The target is a YbgA family protein from Bacillaceae.

Target sequence: MLMSDKEMRKVTEKLWAKNKYSVMAKGYEHYKHVSNVLKEAQSVEELYDIYVLIGESIRLPYTKKGMRTTLEHMWGYFKNRADKDEKREFFRSMNEILDGEGELSEEQIKLLKNPVTHLVNKYPSDYISQSHFIRGDVGWNVLFEGKDYVGITKEDYKKASESNL

Starting minibinder sequence: MKRKKTDEEIDQLYVELDALRRERAKSSDPAERARLAAEIRAVYREFLRALYPPLDEDDIESLLDVEEADVEIFGDEGPEAFFRQ

The two are predicted to dock like this:
Amino acid sequence: MLMSDKEMRKVTEKLWAKNKYSVMAKGYEHYKHVSNVLKEAQSVEELYDIYVLIGESIRLPYTKKGMRTTLEHMWGYFKNRADKDEKREFFRSMNEILDGEGELSEEQIKLLKNPVTHLVNKYPSDYISQSHFIRGDVGWNVLFEGKDYVGITKEDYKKASESNL
Amino acid sequence: MKRKKTDEEIDQLYVELDALRRERAKSSDPAERARLAAEIRAVYREFLRALYPPLDEDDIESLLDVEEADVEIFGDEGPEAFFRQ
Repeated sequence: MLMSDKEMRKVTEKLWAKNKYSVMAKGYEHYKHVSNVLKEAQSVEELYDIYVLIGESIRLPYTKKGMRTTLEHMWGYFKNRADKDEKREFFRSMNEILDGEGELSEEQIKLLKNPVTHLVNKYPSDYISQSHFIRGDVGWNVLFEGKDYVGITKEDYKKASESNL
Repeated sequence: MKRKKTDEEIDQLYVELDALRRERAKSSDPAERARLAAEIRAVYREFLRALYPPLDEDDIESLLDVEEADVEIFGDEGPEAFFRQ
């Protein structure tokens, strides 16, 4: 399916929305860089550069500082719904792991995501539930559109760029 | 830090925040939008300060900055509304 420049911008913004928490968890500076570049992008070529940048950023290691920022921001989506026990458990689990020394292990990353997964199951949010941070088993470059997963590729950007010529 | 906000006071901050976000979404006047953005930031800061356990002030400022960046990219109602489109 051929996409216009306007459609490719919206697709790229949806990709960013899906991936921003995973990128933020790699470091706030990475989130800030991608968001600034996307704000200024105008051409399909610039949008493809952001697609590449998101993919590169996803491969970075998680950091404790980035993870804390991410979990605190995601808490904002649930703070007016969660009960006192859920709030206590969210911050207890976050602080127990993130106040410790050393780099995050894969098991620690999984444990940090569990409270958010619990909250989104109890208080549904399509936006949060489809975030790459939560659904890392779905590729970073795959969007859920209606009832289908749709892969976004270099070819989609190339076709959009050619249609402008 | 002398007094904690009640659950009712926290809910009221959220109602006020939502109303301000809707008001900004209706405005096309840059000066009015800037004034509303500042008011939204102030109300959201108070909401975040009411959370328990308390957040570090630097973390609060980062959360405020992220919301403002999201508005520039996804629109006045934020990424959740944009994502559903």

Every structure and binding outcome described here is computed rather than measured.

Q: Trial 1 changes binder Tyr14 to Thr in helix 1 and Phe83 to Lys in helix 4. The starting design, our first parent, cannot be placed reliably on the target, so their contacts are unknown. Is this a predicted downgrade?

A: No, essentially a lateral move. Placement remains uncertain, and the parent stays.

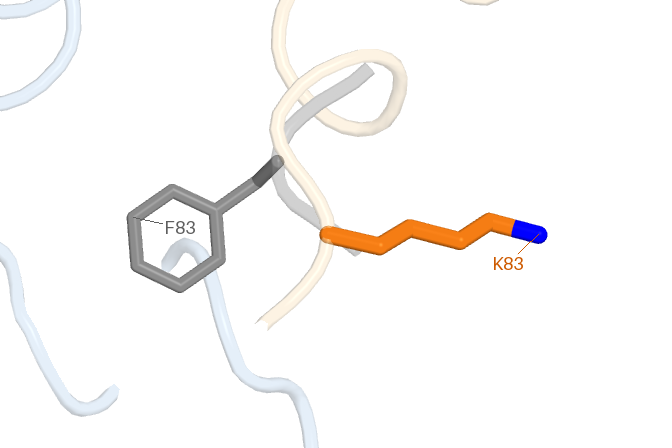
Phe83 to Lys, with the old binder overlaid on the new pose and no target residue near enough to draw; close-ups show old side chains gray, new ones orange and target residues blue. Only one of the repeated predictions is pictured each time, with dashes for its possible hydrogen bonds; a bond that most other predictions lack is treated as absent in the text.

Q: Trial 2 changes Asp65 to Ser and Val66 to Leu in binder helix 3, again without known contacts. Does the modelled fit improve?

A: No, predicted binding worsens. With neither design reliably docked, contacts cannot explain why.

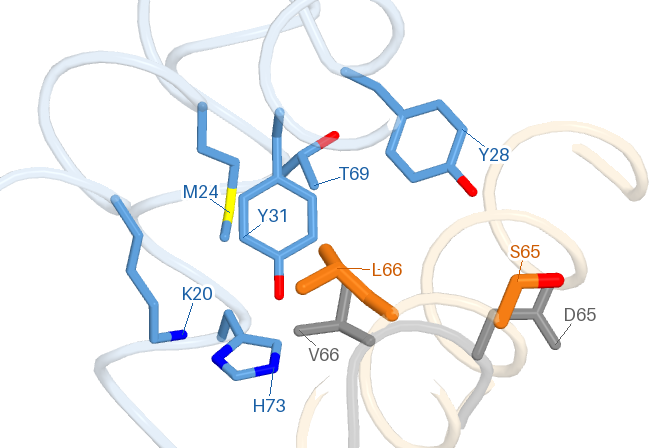
Asp65 to Ser and Val66 to Leu, with target Met24, Tyr28, Tyr31 and His73.

Q: Trial 3 changes binder Ala69 to Asn in helix 3 and Glu80 to Leu in helix 4, neither with established partners. Do the predictions call this a help, a hindrance or neither?

A: Neither, really. No dependable pose emerges, and the parent is kept.

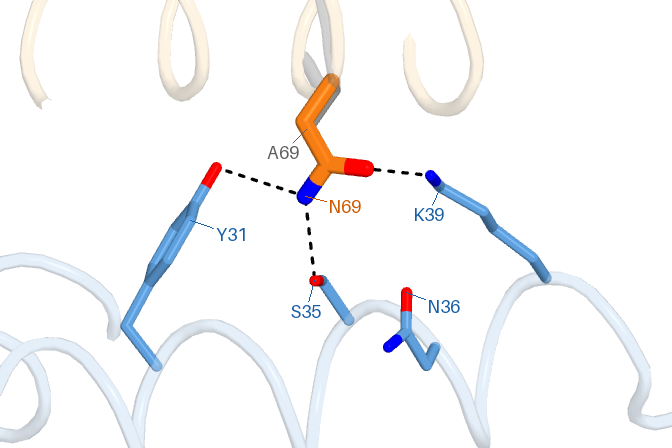
Ala69 to Asn, with target Tyr31, Ser35, Asn36 and Lys39.

Q: Trial 4 changes Phe82 to Lys and Phe83 to Arg in binder helix 4, whose placement is unresolved. Is predicted binding preserved?

A: No, it is reduced. Trading aromatic rings for positive charges may remove useful nonpolar surface, but no reliable pose confirms this.

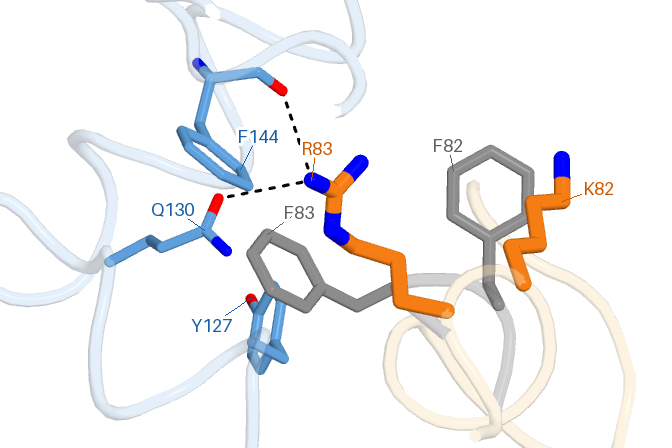
Phe82 to Lys and Phe83 to Arg, with the old binder overlaid on the new pose, and target Tyr127, Gln130 and Phe144.

Q: Trial 5 changes binder Tyr44 to Trp in helix 2 and Ser62 to Ala in helix 3, whose contacts are also unknown. What is the computed consequence?

A: Enhanced predicted binding, and this becomes the parent. A credible pose appears, with Trp44 against target Lys79 and Ala62 against target Tyr28. The larger ring may cover lysine's hydrocarbon stem, while alanine favors a helix and offers tyrosine a nonpolar surface. Either could be responsible.

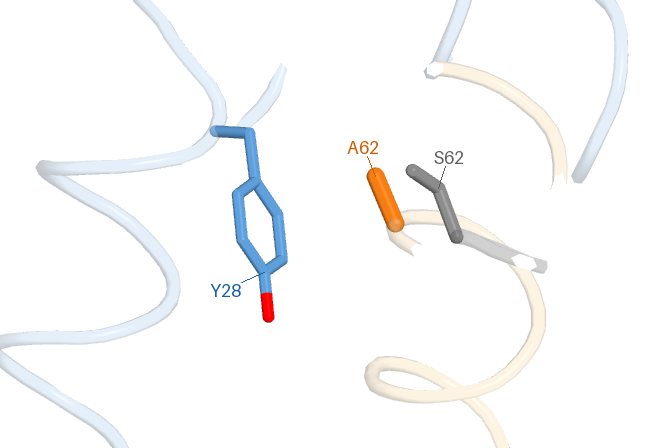
Ser62 to Ala, with target Tyr28.

Q: Trial 6 changes binder Asp7 to Gln and Pro53 to Gln. Asp7, in helix 1, forms a salt bridge with target Lys84, and the loop residue Pro53 grazes target Asn95. Should we expect a downgrade?

A: Yes, a predicted downgrade. Neither glutamine keeps a steady contact. Binder Pro79 gains packing against target Lys20, but binder Val66 loses its backbone hydrogen bond to target Tyr31. Removing the charge pair or loosening the loop could account for the decline.

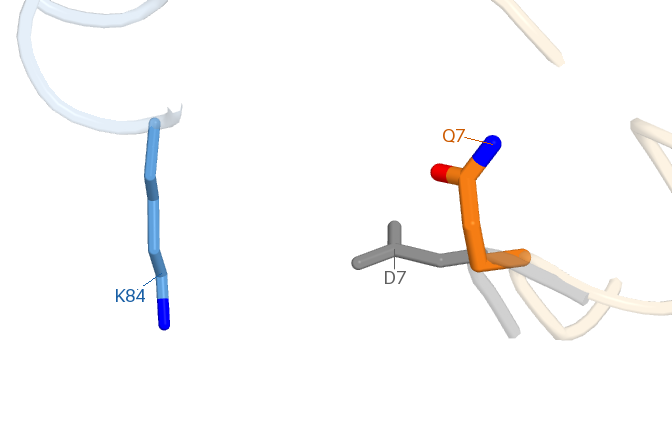
Asp7 to Gln, with target Lys84.

Q: Trial 7 changes binder Leu63 to Lys and Glu80 to Trp. Leu63, in helix 3, rests against target Thr69 and His73, and Glu80, in helix 4, against target Tyr127. Does modelled complementarity improve?

A: No, predicted binding worsens greatly, and the pose becomes unreliable. Lysine may bury a charge where leucine fits, or tryptophan may crowd its site.

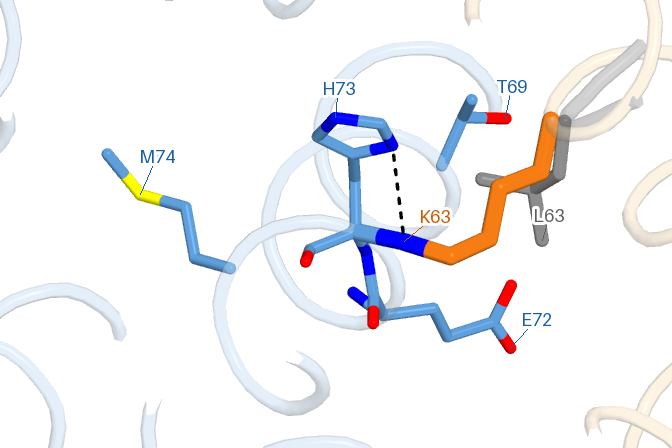
Leu63 to Lys, with target Thr69, Glu72, His73 and Met74.

Q: Trial 8 changes binder Phe47 to Leu and Glu80 to Asp. Phe47, in helix 2, lies against target Lys79, and Glu80 against target Tyr127. What is the verdict: help, hindrance or neither?

A: A major hindrance to predicted binding, leaving no trustworthy pose. Leucine lacks a flat ring to lay along the lysine, and aspartate has less reach than glutamate. Either loss might matter.

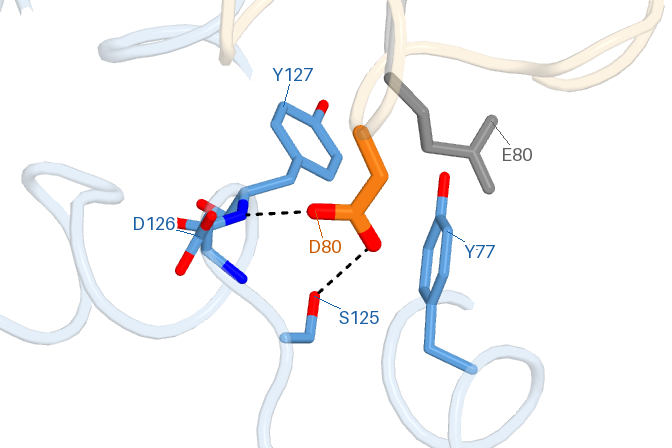
Glu80 to Asp, with target Tyr77, Ser125, Asp126 and Tyr127.

Q: Trial 9 changes binder Glu67 to Asn and Phe82 to Asn. Glu67, in helix 3, hydrogen-bonds to target His73, while Phe82, in helix 4, covers target Glu13 and Lys14. Does binding hold up in the model?

A: No, predicted binding is sharply reduced, and docking becomes uncertain. Asparagine is shorter than both residues and a poor helix former, so contacts and helix stability may both suffer.

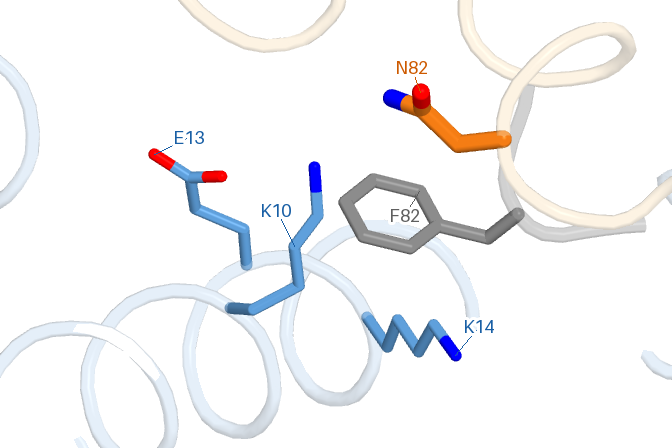
Phe82 to Asn, with target Lys10, Glu13 and Lys14.

Q: Trial 10 changes binder Leu51 to Glu and Asp59 to Arg. Leu51, in helix 2, only brushes target Trp75. Asp59, in helix 3, packs and forms a salt bridge with target Lys65. How does predicted binding respond?

A: It is greatly enhanced, and both replacements are carried forward. Glu51 forms a salt bridge and a backbone hydrogen bond with target Lys87. Arg59 pairs with target Glu72 and packs against target Arg68 despite their like charges. The new charge pairs probably outweigh what is lost, including binder Leu63's contact with target Thr69 and binder Val66's hydrogen bond to target Tyr31.

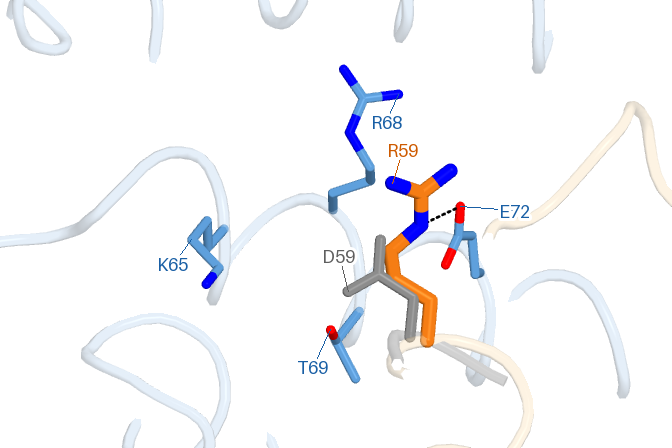
Asp59 to Arg, with target Lys65, Arg68, Thr69 and Glu72.

Q: Trial 11 changes binder Val66 to Ile and Phe83 to Met. Val66, in helix 3, touches target Met24, Tyr31 and His73. Phe83, in helix 4, touches target Lys14, Ala17, Lys18, Asp126, Tyr127 and Gln130. Is the variant a predicted step down?

A: No, a predicted upgrade, and the new parent. Ile66 also reaches target Tyr28 and restores the backbone hydrogen bond to target Tyr31. Met83 keeps its predecessor's partners except target Asp126 and Gln130, and binder Glu80 leaves target Tyr77. Isoleucine may fill its site more fully, or flexible methionine may settle more easily than a ring.

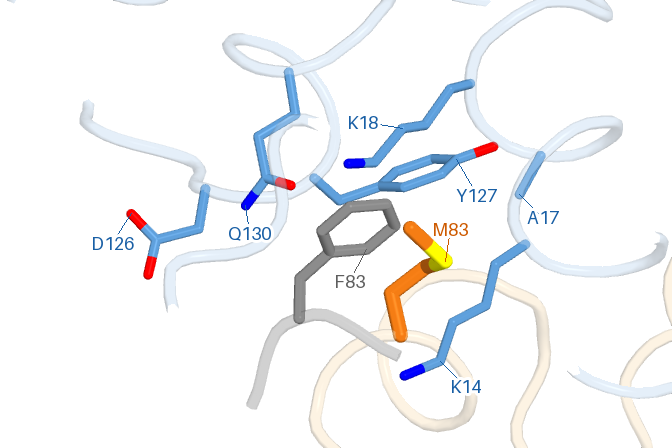
Phe83 to Met, with target Lys14, Ala17, Lys18, Asp126, Tyr127 and Gln130.

Q: Trial 12 changes binder Pro53 to Phe, Ile66 to Val and Ala69 to Val. The loop proline now touches target Phe91. In helix 3, Ile66 meets target Met24, Tyr28, Tyr31 and His73, and Ala69 meets target Tyr31. Is the computed fit better?

A: No, predicted binding worsens. Phe53 finds no steady partner, Val66 keeps isoleucine's contacts, and Val69 adds target Lys32. Binder Asp11 and Glu51 gain polar contacts, but binder Tyr14 and Tyr52 lose hydrogen bonds to target Asn80 and Gly76, respectively. As in trial 6, removing proline may unsettle the loop, though its effect is not isolated.

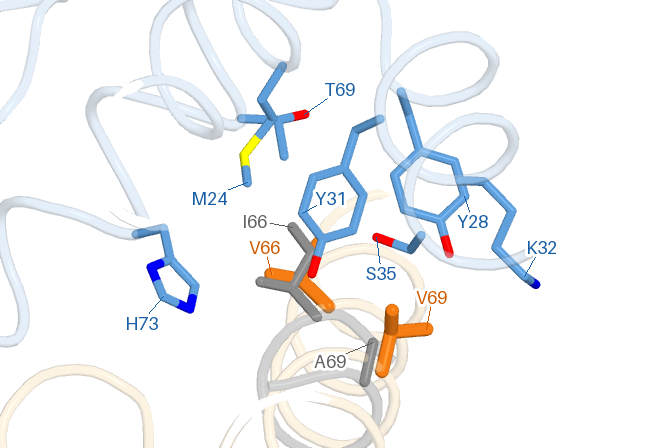
Ile66 to Val and Ala69 to Val, with target Met24, Tyr28, Tyr31, Lys32 and His73.

Q: Trial 13 changes binder Phe47 to Tyr, Asp70 to Lys and Glu80 to Gln. Phe47 touches target Lys79, and Glu80 target Tyr127. Asp70, in helix 3, forms a salt bridge with target Lys20 and a hydrogen bond with target Tyr31. Is this expected to help, hinder or do neither?

A: It is predicted to hinder severely, and no reliable pose remains. Lys70 would put a positive charge beside target Lys20, a plausible cause, although the other replacements may contribute.

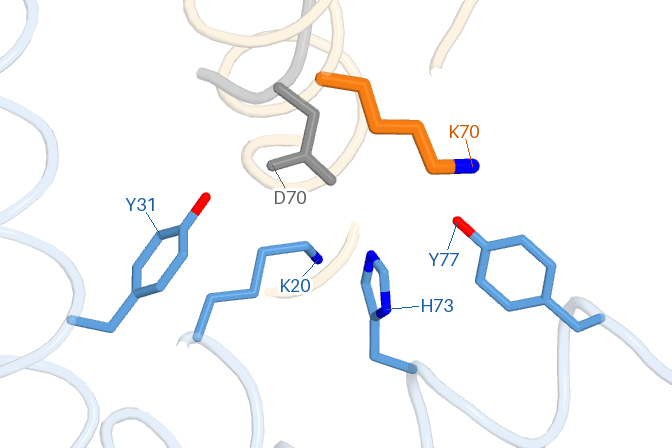
Asp70 to Lys, with the variant overlaid on the earlier design's pose, and target Lys20, Tyr31, His73 and Tyr77.

Q: Trial 14 changes binder Phe47 to Tyr and Asp65 to Glu. Phe47 rests on target Lys79, while Asp65, in helix 3, scarcely reaches target Tyr28. Is modelled binding preserved?

A: Preserved and improved in the prediction, so this becomes the parent. Tyr47 stays against target Lys79. Glu65 packs and hydrogen-bonds with target Tyr28 and forms a salt bridge with target Lys32, probably thanks to its extra length. Binder Tyr52 loses its hydrogen bond to target Gly76. Since Tyr47 is tolerated here, the decline in trial 13 more likely arises from Lys70 or Gln80.

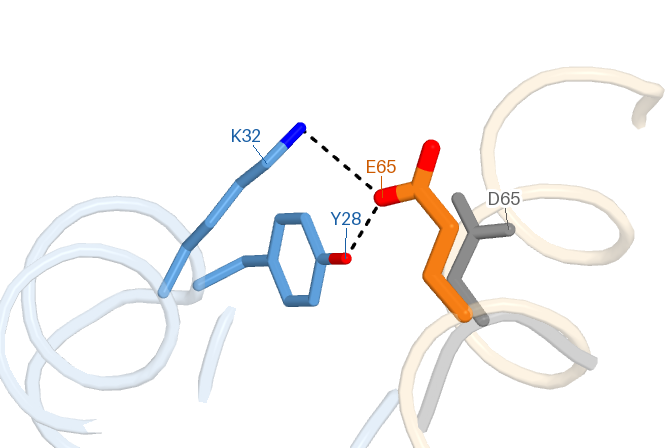
Asp65 to Glu, with target Tyr28 and Lys32.

Q: Trial 15 changes binder Val15 to Ala, Tyr52 to Phe and Leu55 to Ala. Val15, in helix 1, has no steady partner. In the loop, Tyr52 touches target Glu72, Trp75 and Phe91 and hydrogen-bonds to that glutamate's backbone, while Leu55 also touches target Glu72. What follows for predicted binding?

A: It is enhanced, and these replacements enter the parent. Phe52 keeps the packing without the hydrogen bond, and neither alanine makes steady contact. Binder Asp7 switches from target Lys84 to Lys87, binder Asp11 pairs with target Lys79, and binder Tyr14 hydrogen-bonds to the backbone of target Gly76. Binder Glu51 loses its backbone hydrogen bond, and binder Pro53 leaves target Phe91. Smaller side chains may let helix 1 settle more favorably, but the cause is unclear.

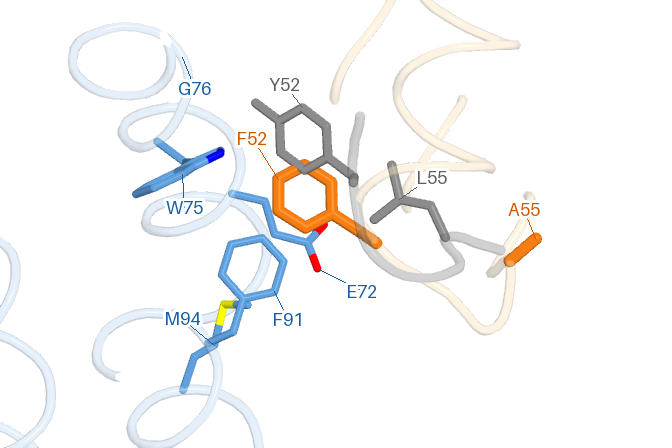
Tyr52 to Phe and Leu55 to Ala, with target Glu72, Trp75, Gly76, Phe91 and Met94.

Q: Trial 16 changes binder Glu51 to Lys and Phe74 to Met. Glu51 forms salt bridges with target Lys79 and Lys87, hydrogen-bonds to target Trp75 and touches target Phe91. Phe74, in helix 3, packs against target Glu13, Trp16, Ala17 and Lys20. Would the model call this a downgrade?

A: Yes, a large predicted downgrade. Lys51 sits near the like charge of target Lys87, which also loses its pairing with binder Asp7. Met74 touches only target Tyr127. Together with trial 10, this suggests that position 51 suits an acid, though losing the ring at 74 may also be costly.

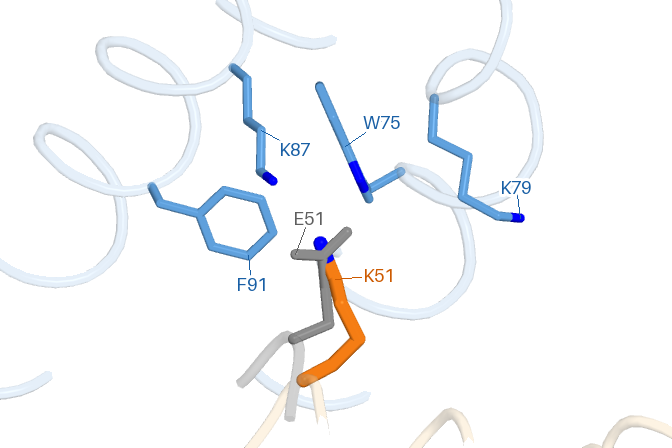
Glu51 to Lys, with target Trp75, Lys79, Lys87 and Phe91.

Q: Trial 17 changes Ala62 to Phe and Ile73 to Asp in binder helix 3. Ala62 touches target Tyr28, and Ile73 touches target Ser35, Leu38 and Lys39. Does predicted complementarity improve?

A: No, predicted binding is about unchanged, and the parent stays. Phe62 still meets target Tyr28, while Asp73 trades isoleucine's packing for a salt bridge with target Lys20. Binder Leu63, Asp70 and Phe74 gain contacts as binder Tyr14, Tyr47 and Glu51 lose some, so the changes may cancel.

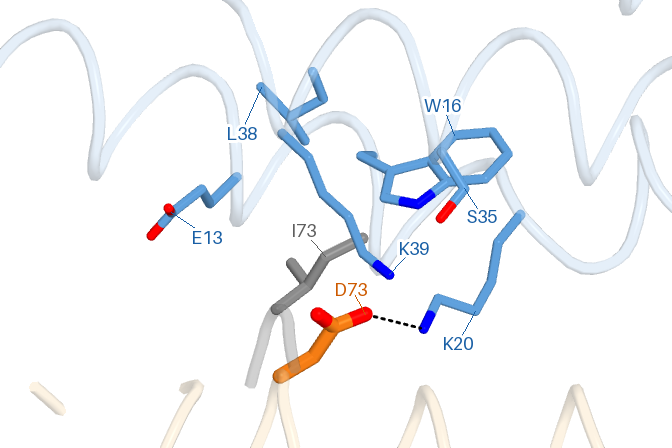
Ile73 to Asp, with target Glu13, Trp16, Lys20, Ser35, Leu38 and Lys39.

Q: Trial 18 changes binder Ile10 to Tyr and Phe82 to Glu. Ile10, in helix 1, grazes target Lys79, and Phe82 covers target Glu13 and Lys14. Is the predicted effect helpful, harmful or neutral?

A: Very harmful to predicted binding. Tyr10 has no steady partner. Glu82 still touches target Lys14 and pairs with target Lys10, but approaches the like charge of target Glu13. Helix 1 exchanges its bonds to target Gly76, Lys79 and Lys87 for others to target Asn80 and Lys84. Position 82 may need nonpolar bulk, since lysine and asparagine there also accompany declines, though always alongside another replacement.

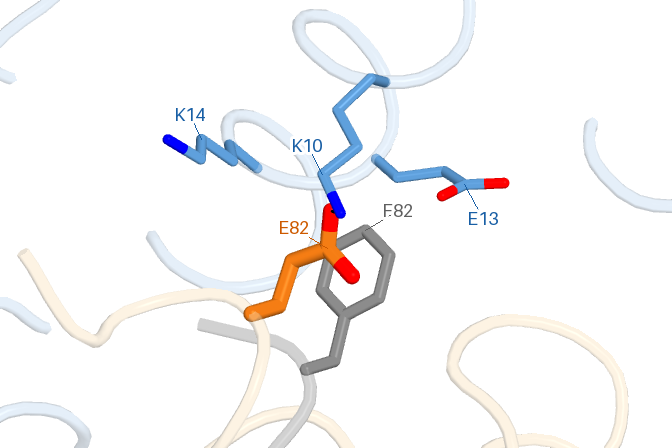
Phe82 to Glu, with target Lys10, Glu13 and Lys14.

The best design overall comes from trial 15 and retains the replacements from trials 5, 10, 11 and 14. It has a confident modelled interface and far better predicted binding than the start.

Final sequence: MKRKKTDEEIDQLYAELDALRRERAKSSDPAERARLAAEIRAVWREYLRAEFPPADEDRIEALLEIEEADVEIFGDEGPEAFMRQ

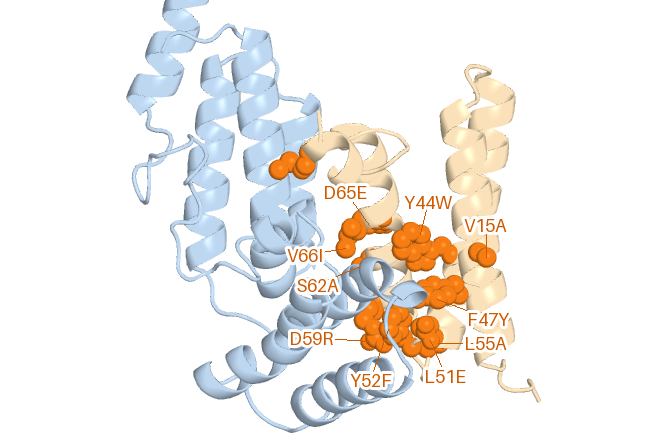
The final complex, with the target pale blue, the binder pale orange and side chains that differ from the start as orange spheres.

For this target, the predictions favor acids facing its lysines: binder Asp7, Asp11 and Glu51 at target Lys79 and Lys87, and binder Asp70 at target Lys20. Binder Arg59 supplies the opposite charge for target Glu72, and binder Glu65 has the reach to hydrogen-bond to target Tyr28.

They also favor nonpolar packing. In helix 3, binder Leu63 meets target Thr69 and His73, while binder Ile66 fits among target Met24, Tyr28, Tyr31 and His73. Aromatic rings suit binder positions 14 and 47 against target Lys79, position 52 against target Trp75 and Phe91, and position 74 against target Trp16. Binder Phe82 and Met83 cover the target helix around Lys14, with binder Glu80 beside target Ser125 and Tyr127. Binder positions 62 and 73 appear more permissive.

The predictions argue against lysine at binder positions 51, 63 or 70, polar residues at 82, and replacing Pro53 or Glu80. Because every trial combines replacements, these single-position preferences remain inferences.